Reshaping a nanobody against a Marivirga lumbricoides ATPase

The starting design is a nanobody whose three CDR loops rest on a largely helical, aromatic patch of an ATPase from Marivirga lumbricoides, possibly just one domain of it. All structures and binding effects here are computed, not measured.

Target sequence: MVAIEQINYIKSPSSKIYKTLTTQEGLSNIWTPKLKVKPEIGFVNEFDFDEGYLTKMKVQELRGNKWVLWECIDSDPEWVETKVSFELSENENVTTIVLKHFDWKEMTGFYRWCNYNWAMFLWRLKKYCEK

Starting nanobody: QVQLQESGGGLVQPGGSLRLSCAASGFTNSIGEMRWYRQAPGEEREFVAFIKLYDGTINYADSVKGRFTISRDNGKNTLYLQMNSLKPEDTAVYFCVARFLFDLNSWGQGTQVTVSS

Numbering runs sequentially along each chain, not by an antibody scheme. CDR1 lies along target W113, Y116, N117 and M120, while Y54 of CDR2 covers target G109, F110 and W113. In CDR3, F102 nestles among target W31, W79, W113 and W118. Framework residues Y37 and W107 meet target E51.

What does N105H do to binding? It is predicted to weaken it. In CDR3, N105 rests against target D50, but with the larger histidine the nanobody cannot be placed reliably, so no contacts explain the loss. The starting sequence remains the working design.

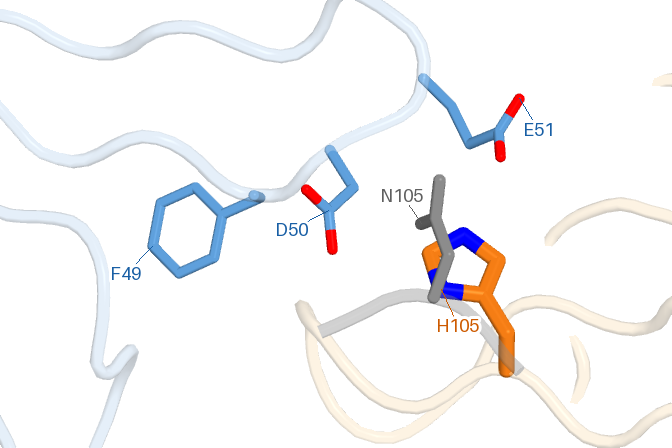
N105H beside target F49, D50 and E51, with the old side chain gray, the new one orange and target residues blue. In every panel, a dashed line is a polar contact in that particular model; the description keeps to bonds found in a majority of the models.

Is the variant with S30T, L101F, D103W and L104Q predicted to bind more strongly? Yes, it appears to, and it becomes the working design. In CDR1, T30 trades serine's hydrogen bond to target N117 for a backbone hydrogen bond to target W113 and packing against Y116 and N117. In CDR3, residue 101 moves from target Y53 and W113 to W31, W103 settles on target F49, which aspartate only grazed, and residue 104 lets go of target P33. Added rings plausibly suit this aromatic surface, though no single mutation can take the credit.

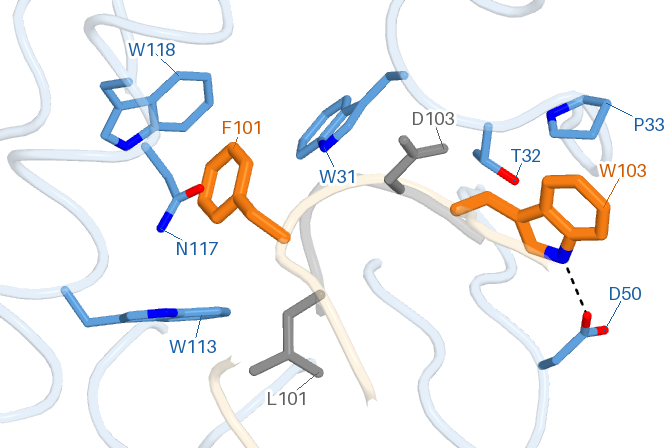
L101F and D103W among target W31, T32, P33, D50 and W113.

How does N105H change affinity in this new setting? It probably leaves the computed affinity unchanged. Binder N105 now has no stable partner, and histidine reaches target E51 and Y53. CDR3 also gains contact with target N117 while CDR1 loses some packing, so the effects may cancel. The mutation is not kept.

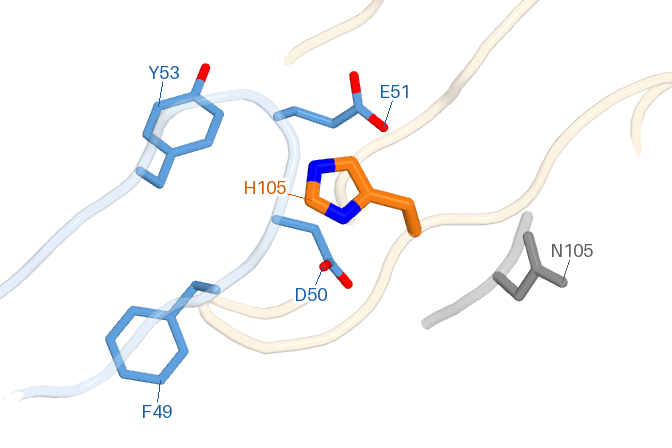
N105H near target E51 and Y53, with the old binder laid onto the new pose.

What does R99K do to binding? It weakens predicted binding. R99 of CDR3 lies against target Y53, whereas lysine only brushes target D50 and E51. Binder T30 also loses its bond to target W113. The charge is the same, so arginine's flat guanidinium group may be what suits this spot.

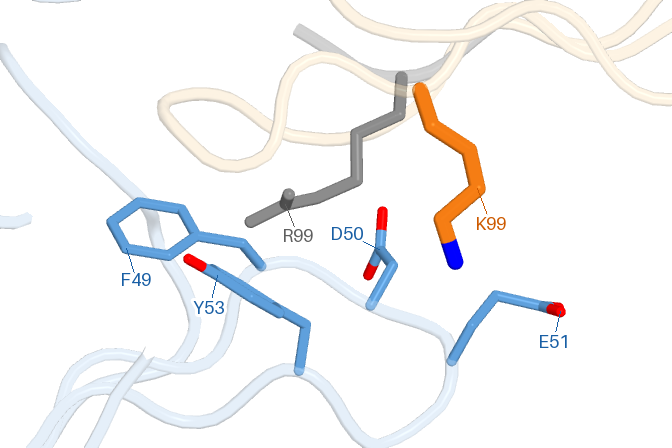
R99K beside target D50, E51 and Y53.

Is the W103Y variant predicted to bind more strongly? No, it appears to bind far more weakly. The smaller ring leaves target F49 for R124, and binder T30 loses its hold on target W113 and N117. Tryptophan's broad face may be needed to seat CDR3.

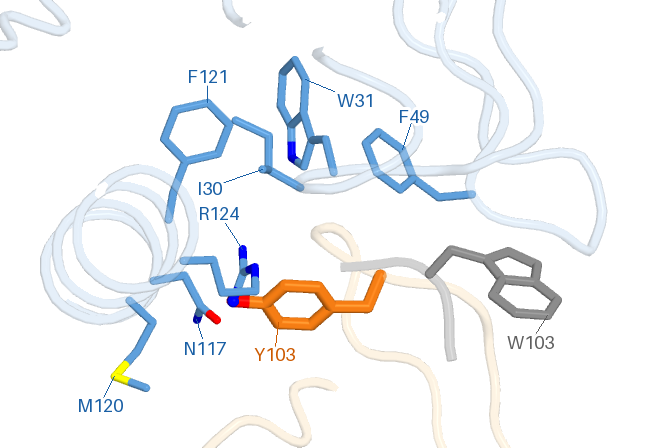
W103Y with target W31, F49, F121 and R124.

How do N29Q, T30S, Y54R and F102Q together change affinity? They lower the predicted affinity sharply, leaving no dependable model of the complex. In the working design, N29 and T30 hold target Y116, Y54 covers target G109, F110 and W113, and F102 touches target W31 and F121. Swapping two rings for polar chains is a plausible cause, but this round cannot separate the mutations.

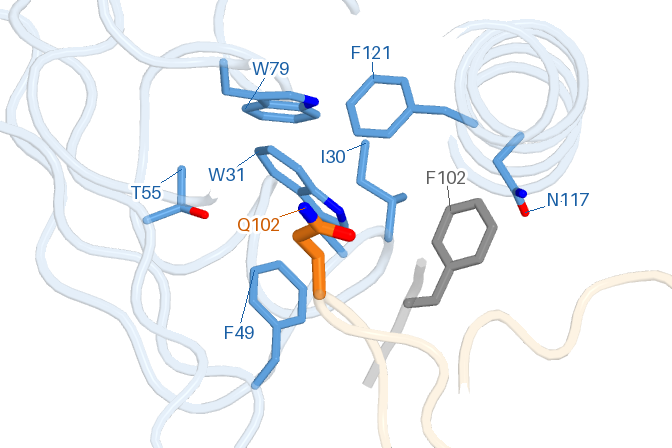
F102Q near target W31, F49 and F121, with the variant laid onto the earlier pose.

What does F101I do to binding? It greatly weakens modelled binding. Isoleucine lies against target Y53, F110 and W113 instead of W31, and binder T30 loses its bond to target W113. Hydrophobicity alone seems a poor substitute for a flat ring here.

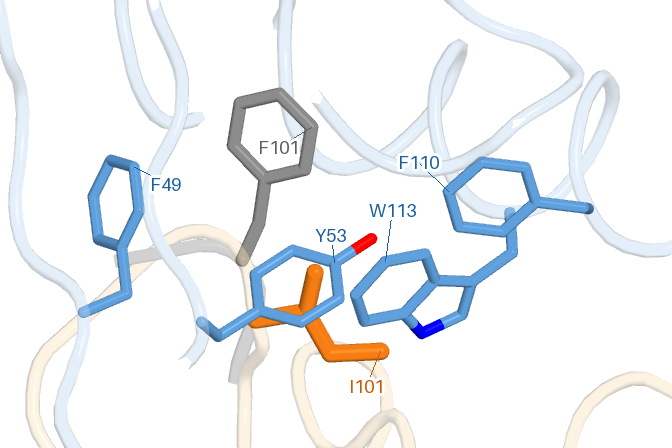
F101I near target Y53, F110 and W113, with the old binder laid onto the new pose.

Is the Y54Q variant predicted to bind more strongly? No, it looks much weaker, and its placement is uncertain. Glutamine can still form hydrogen bonds, but it lacks the ring that tyrosine spreads across target G109, F110 and W113, which suggests that this packing anchors CDR2.

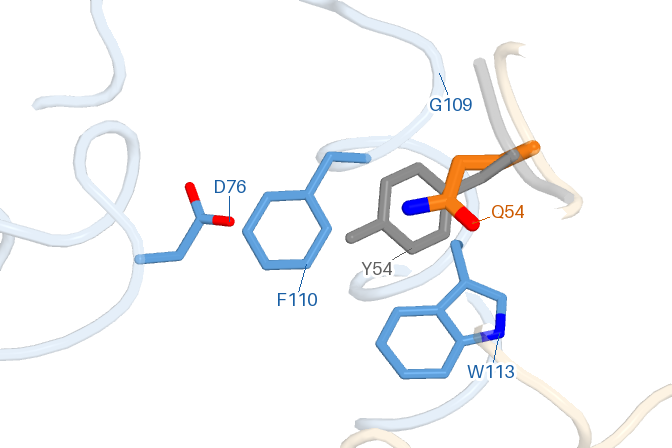
Y54Q near target G109, F110 and W113, with the variant laid onto the earlier pose.

How do N29V, T30S, G32Y and Y54V change affinity? They are expected to lower it steeply. Binder V29 still touches target Y116 but loses the hydrogen bond, while binder S30 and V54 only skim the surface. The new Y32 reaches target F110 and W113, apparently without making up for those losses.

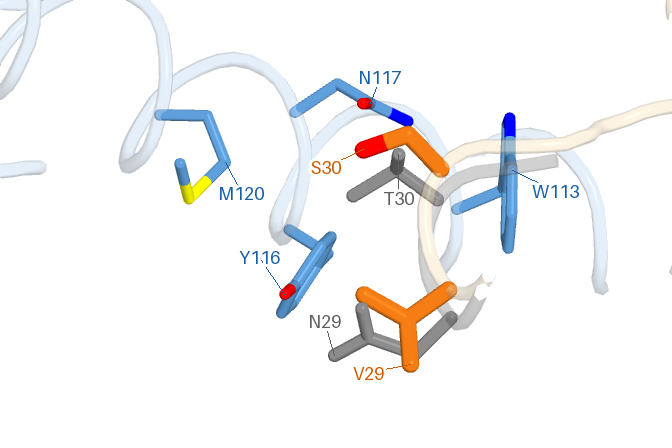
T30S and N29V along target W113, Y116, N117 and M120.

What does R99M do to binding? It weakens binding in the prediction. Methionine keeps contact with target Y53 and adds E51, yet binder T30 loses its contacts with target W113 and N117. Lysine has that side effect too, so arginine may help position the wider interface.

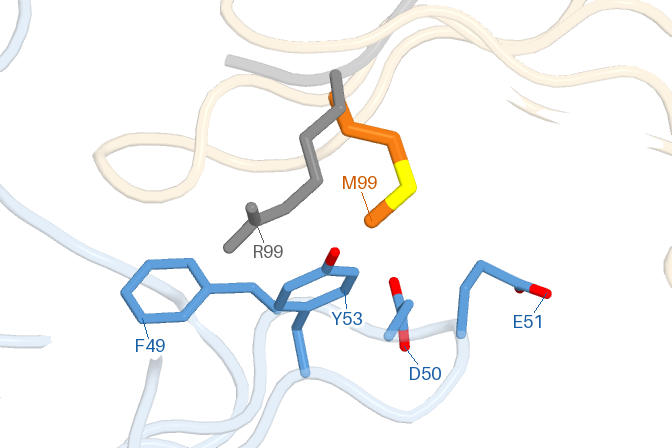
R99M beside target F49, E51 and Y53.

Is the variant with N29L, G32E, R35K and R99K predicted to bind more strongly? No, it appears far weaker, with no convincing docked arrangement. It gives up binder N29, which hydrogen-bonds to target Y116, and binder R99, which leans on target Y53. The other two positions make only glancing contact beforehand. R99K is unfavorable alone, but its share here is unknown.

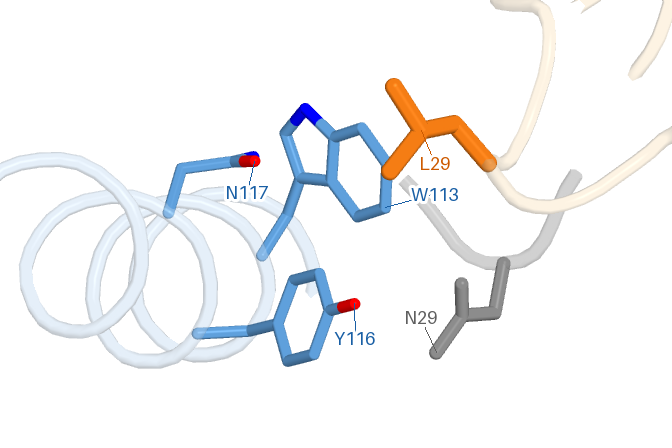
N29L near target W113, Y116 and N117.

How do Y54F, F100P, F101L and W103V change affinity? Computed affinity falls a long way, and no trustworthy pose emerges. CDR3 loses the rings that meet target W31 and F49, proline restricts its backbone, and CDR2 loses a hydroxyl. Any of these could contribute.

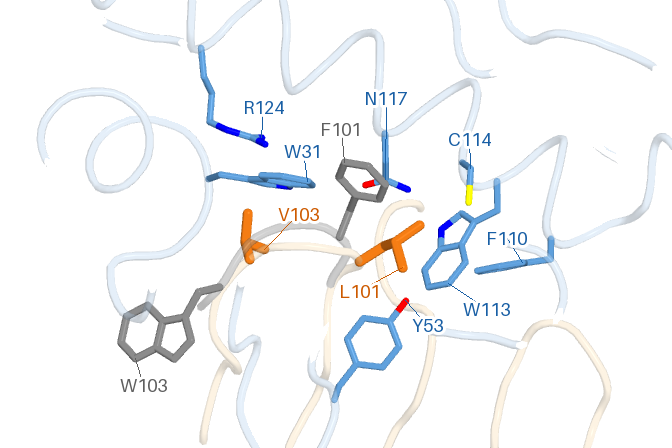
F101L and W103V among target W31, Y53, F110 and W113.

What does E33F do to binding? It is predicted to weaken it. E33 of CDR1 hardly reaches target Y53, whereas phenylalanine presses against target Y53, F110 and W113. However, the nanobody shifts, and its F27, N29 and T30 lose packing on target M120, Y116 and N117. The local gain seems to cost more elsewhere.

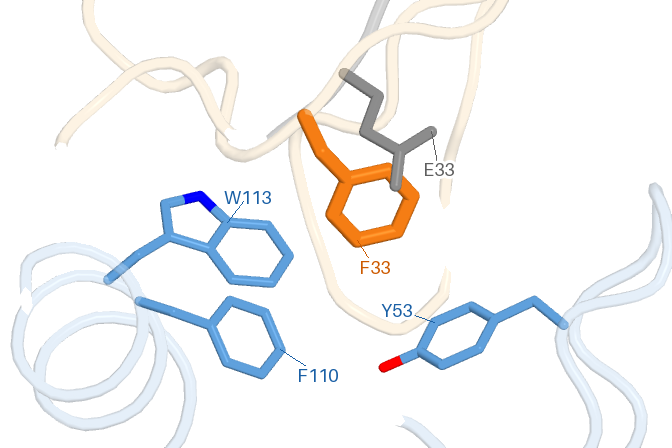
E33F with target Y53, F110 and W113.

Is the T30P variant predicted to bind more strongly? Yes, it appears to, and P30 joins the working design. Proline keeps the backbone hydrogen bond to target W113 and the packing on Y116, though not on N117. Elsewhere, binder F101 gains target Y116, and binder F102 leaves target W31 for F49 and F110. Proline's carbonyl can still accept a hydrogen bond, and its rigid ring may steady CDR1 in a useful shape.

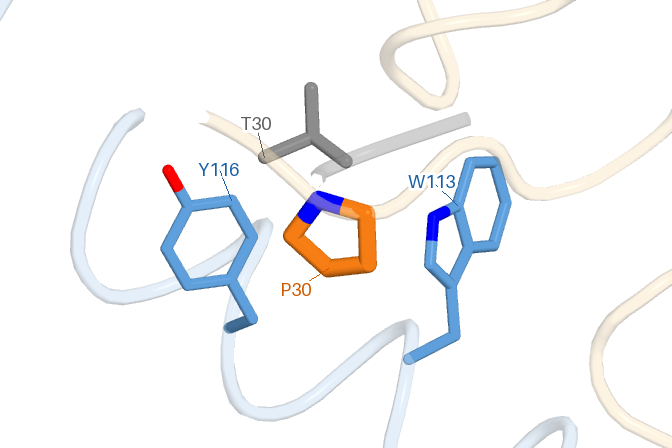
T30P against target W113 and Y116, with the old binder laid onto the new pose.

How does F102Y change affinity? It probably raises it, according to the prediction, and the mutation is carried forward. Binder F102 lies against target F49, W79 and F110. Tyrosine instead meets target W31, M120, F121 and R124 and hydrogen-bonds to the backbone of N117 and F121. The pose shifts, bringing binder F101 onto target W31 and W79. The added hydroxyl may favor an arrangement that accommodates both rings.

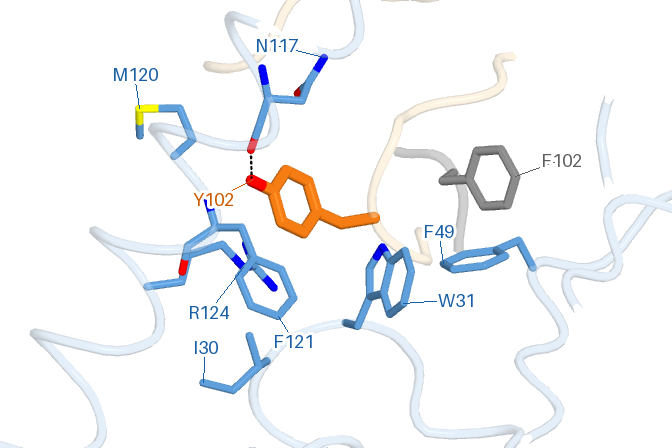
F102Y among target W31, N117, M120, F121 and R124, with the old binder laid onto the new pose.

What do P30S, E33Y, Y54F and F101L do to binding? They weaken predicted binding severely, so the working design stands. Binder residue 101 leaves the target's tryptophan cluster for target Y116 and M120. Binder S30 keeps only the backbone bond to target W113, binder Y33 trades target Y53 for E51 and F110, and binder F54 loses target F110. As the pose shifts, binder Y102 and W103 lose their hydrogen bonds to the target backbone. The blame cannot be assigned to one mutation.

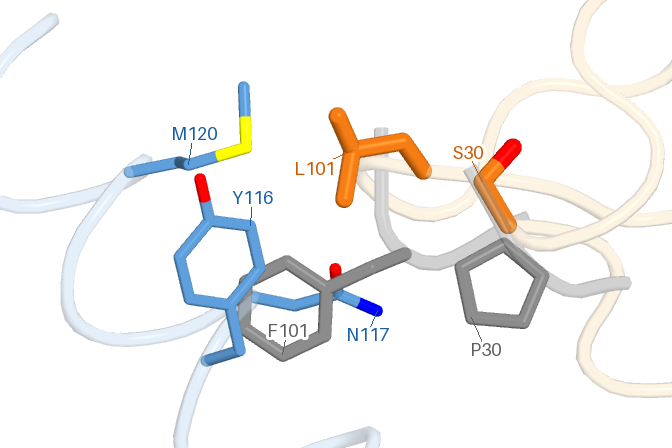
F101L and P30S near target Y116, N117 and M120, with the old binder laid onto the new pose.

The best design overall carries S30P, L101F, F102Y, D103W and L104Q relative to the start, and is predicted to bind far better, with a confidently modelled interface.

Final nanobody: QVQLQESGGGLVQPGGSLRLSCAASGFTNPIGEMRWYRQAPGEEREFVAFIKLYDGTINYADSVKGRFTISRDNGKNTLYLQMNSLKPEDTAVYFCVARFFYWQNSWGQGTQVTVSS

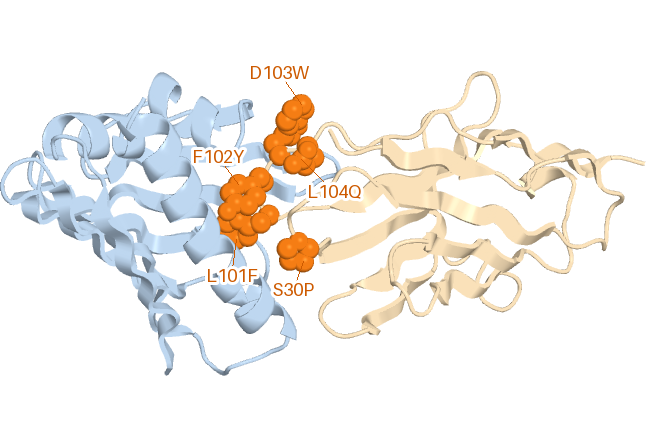
The whole final complex, with the target pale blue, the binder pale orange and side chains that differ from the start as orange spheres.

Against this target, the predictions favor a run of aromatic residues in CDR3. Binder F101 fills the cluster of target W31, W79, W113 and W118. Binder Y102 combines ring packing with hydrogen bonds to the helix backbone at target N117 and F121. Binder W103 covers target T32, P33 and F49, bonds to target D50, and pairs backbone to backbone with target W31.

Around that core, they favor a rigid proline at binder position 30 against target W113 and Y116, a tyrosine at 54 over target G109, F110 and W113, and an arginine at 99 beside target Y53. Binder E33 and R35 add hydrogen bonds to that same tyrosine, while framework Y37 and W107 hold target E51.

They disfavor trading the ring at binder position 54 for a polar chain or the one at 101 for an aliphatic chain, shrinking W103, replacing R99 with lysine or methionine, and placing a bulky ring at 33. Extra contacts at one position seem to help only when the rest of the interface stays well seated.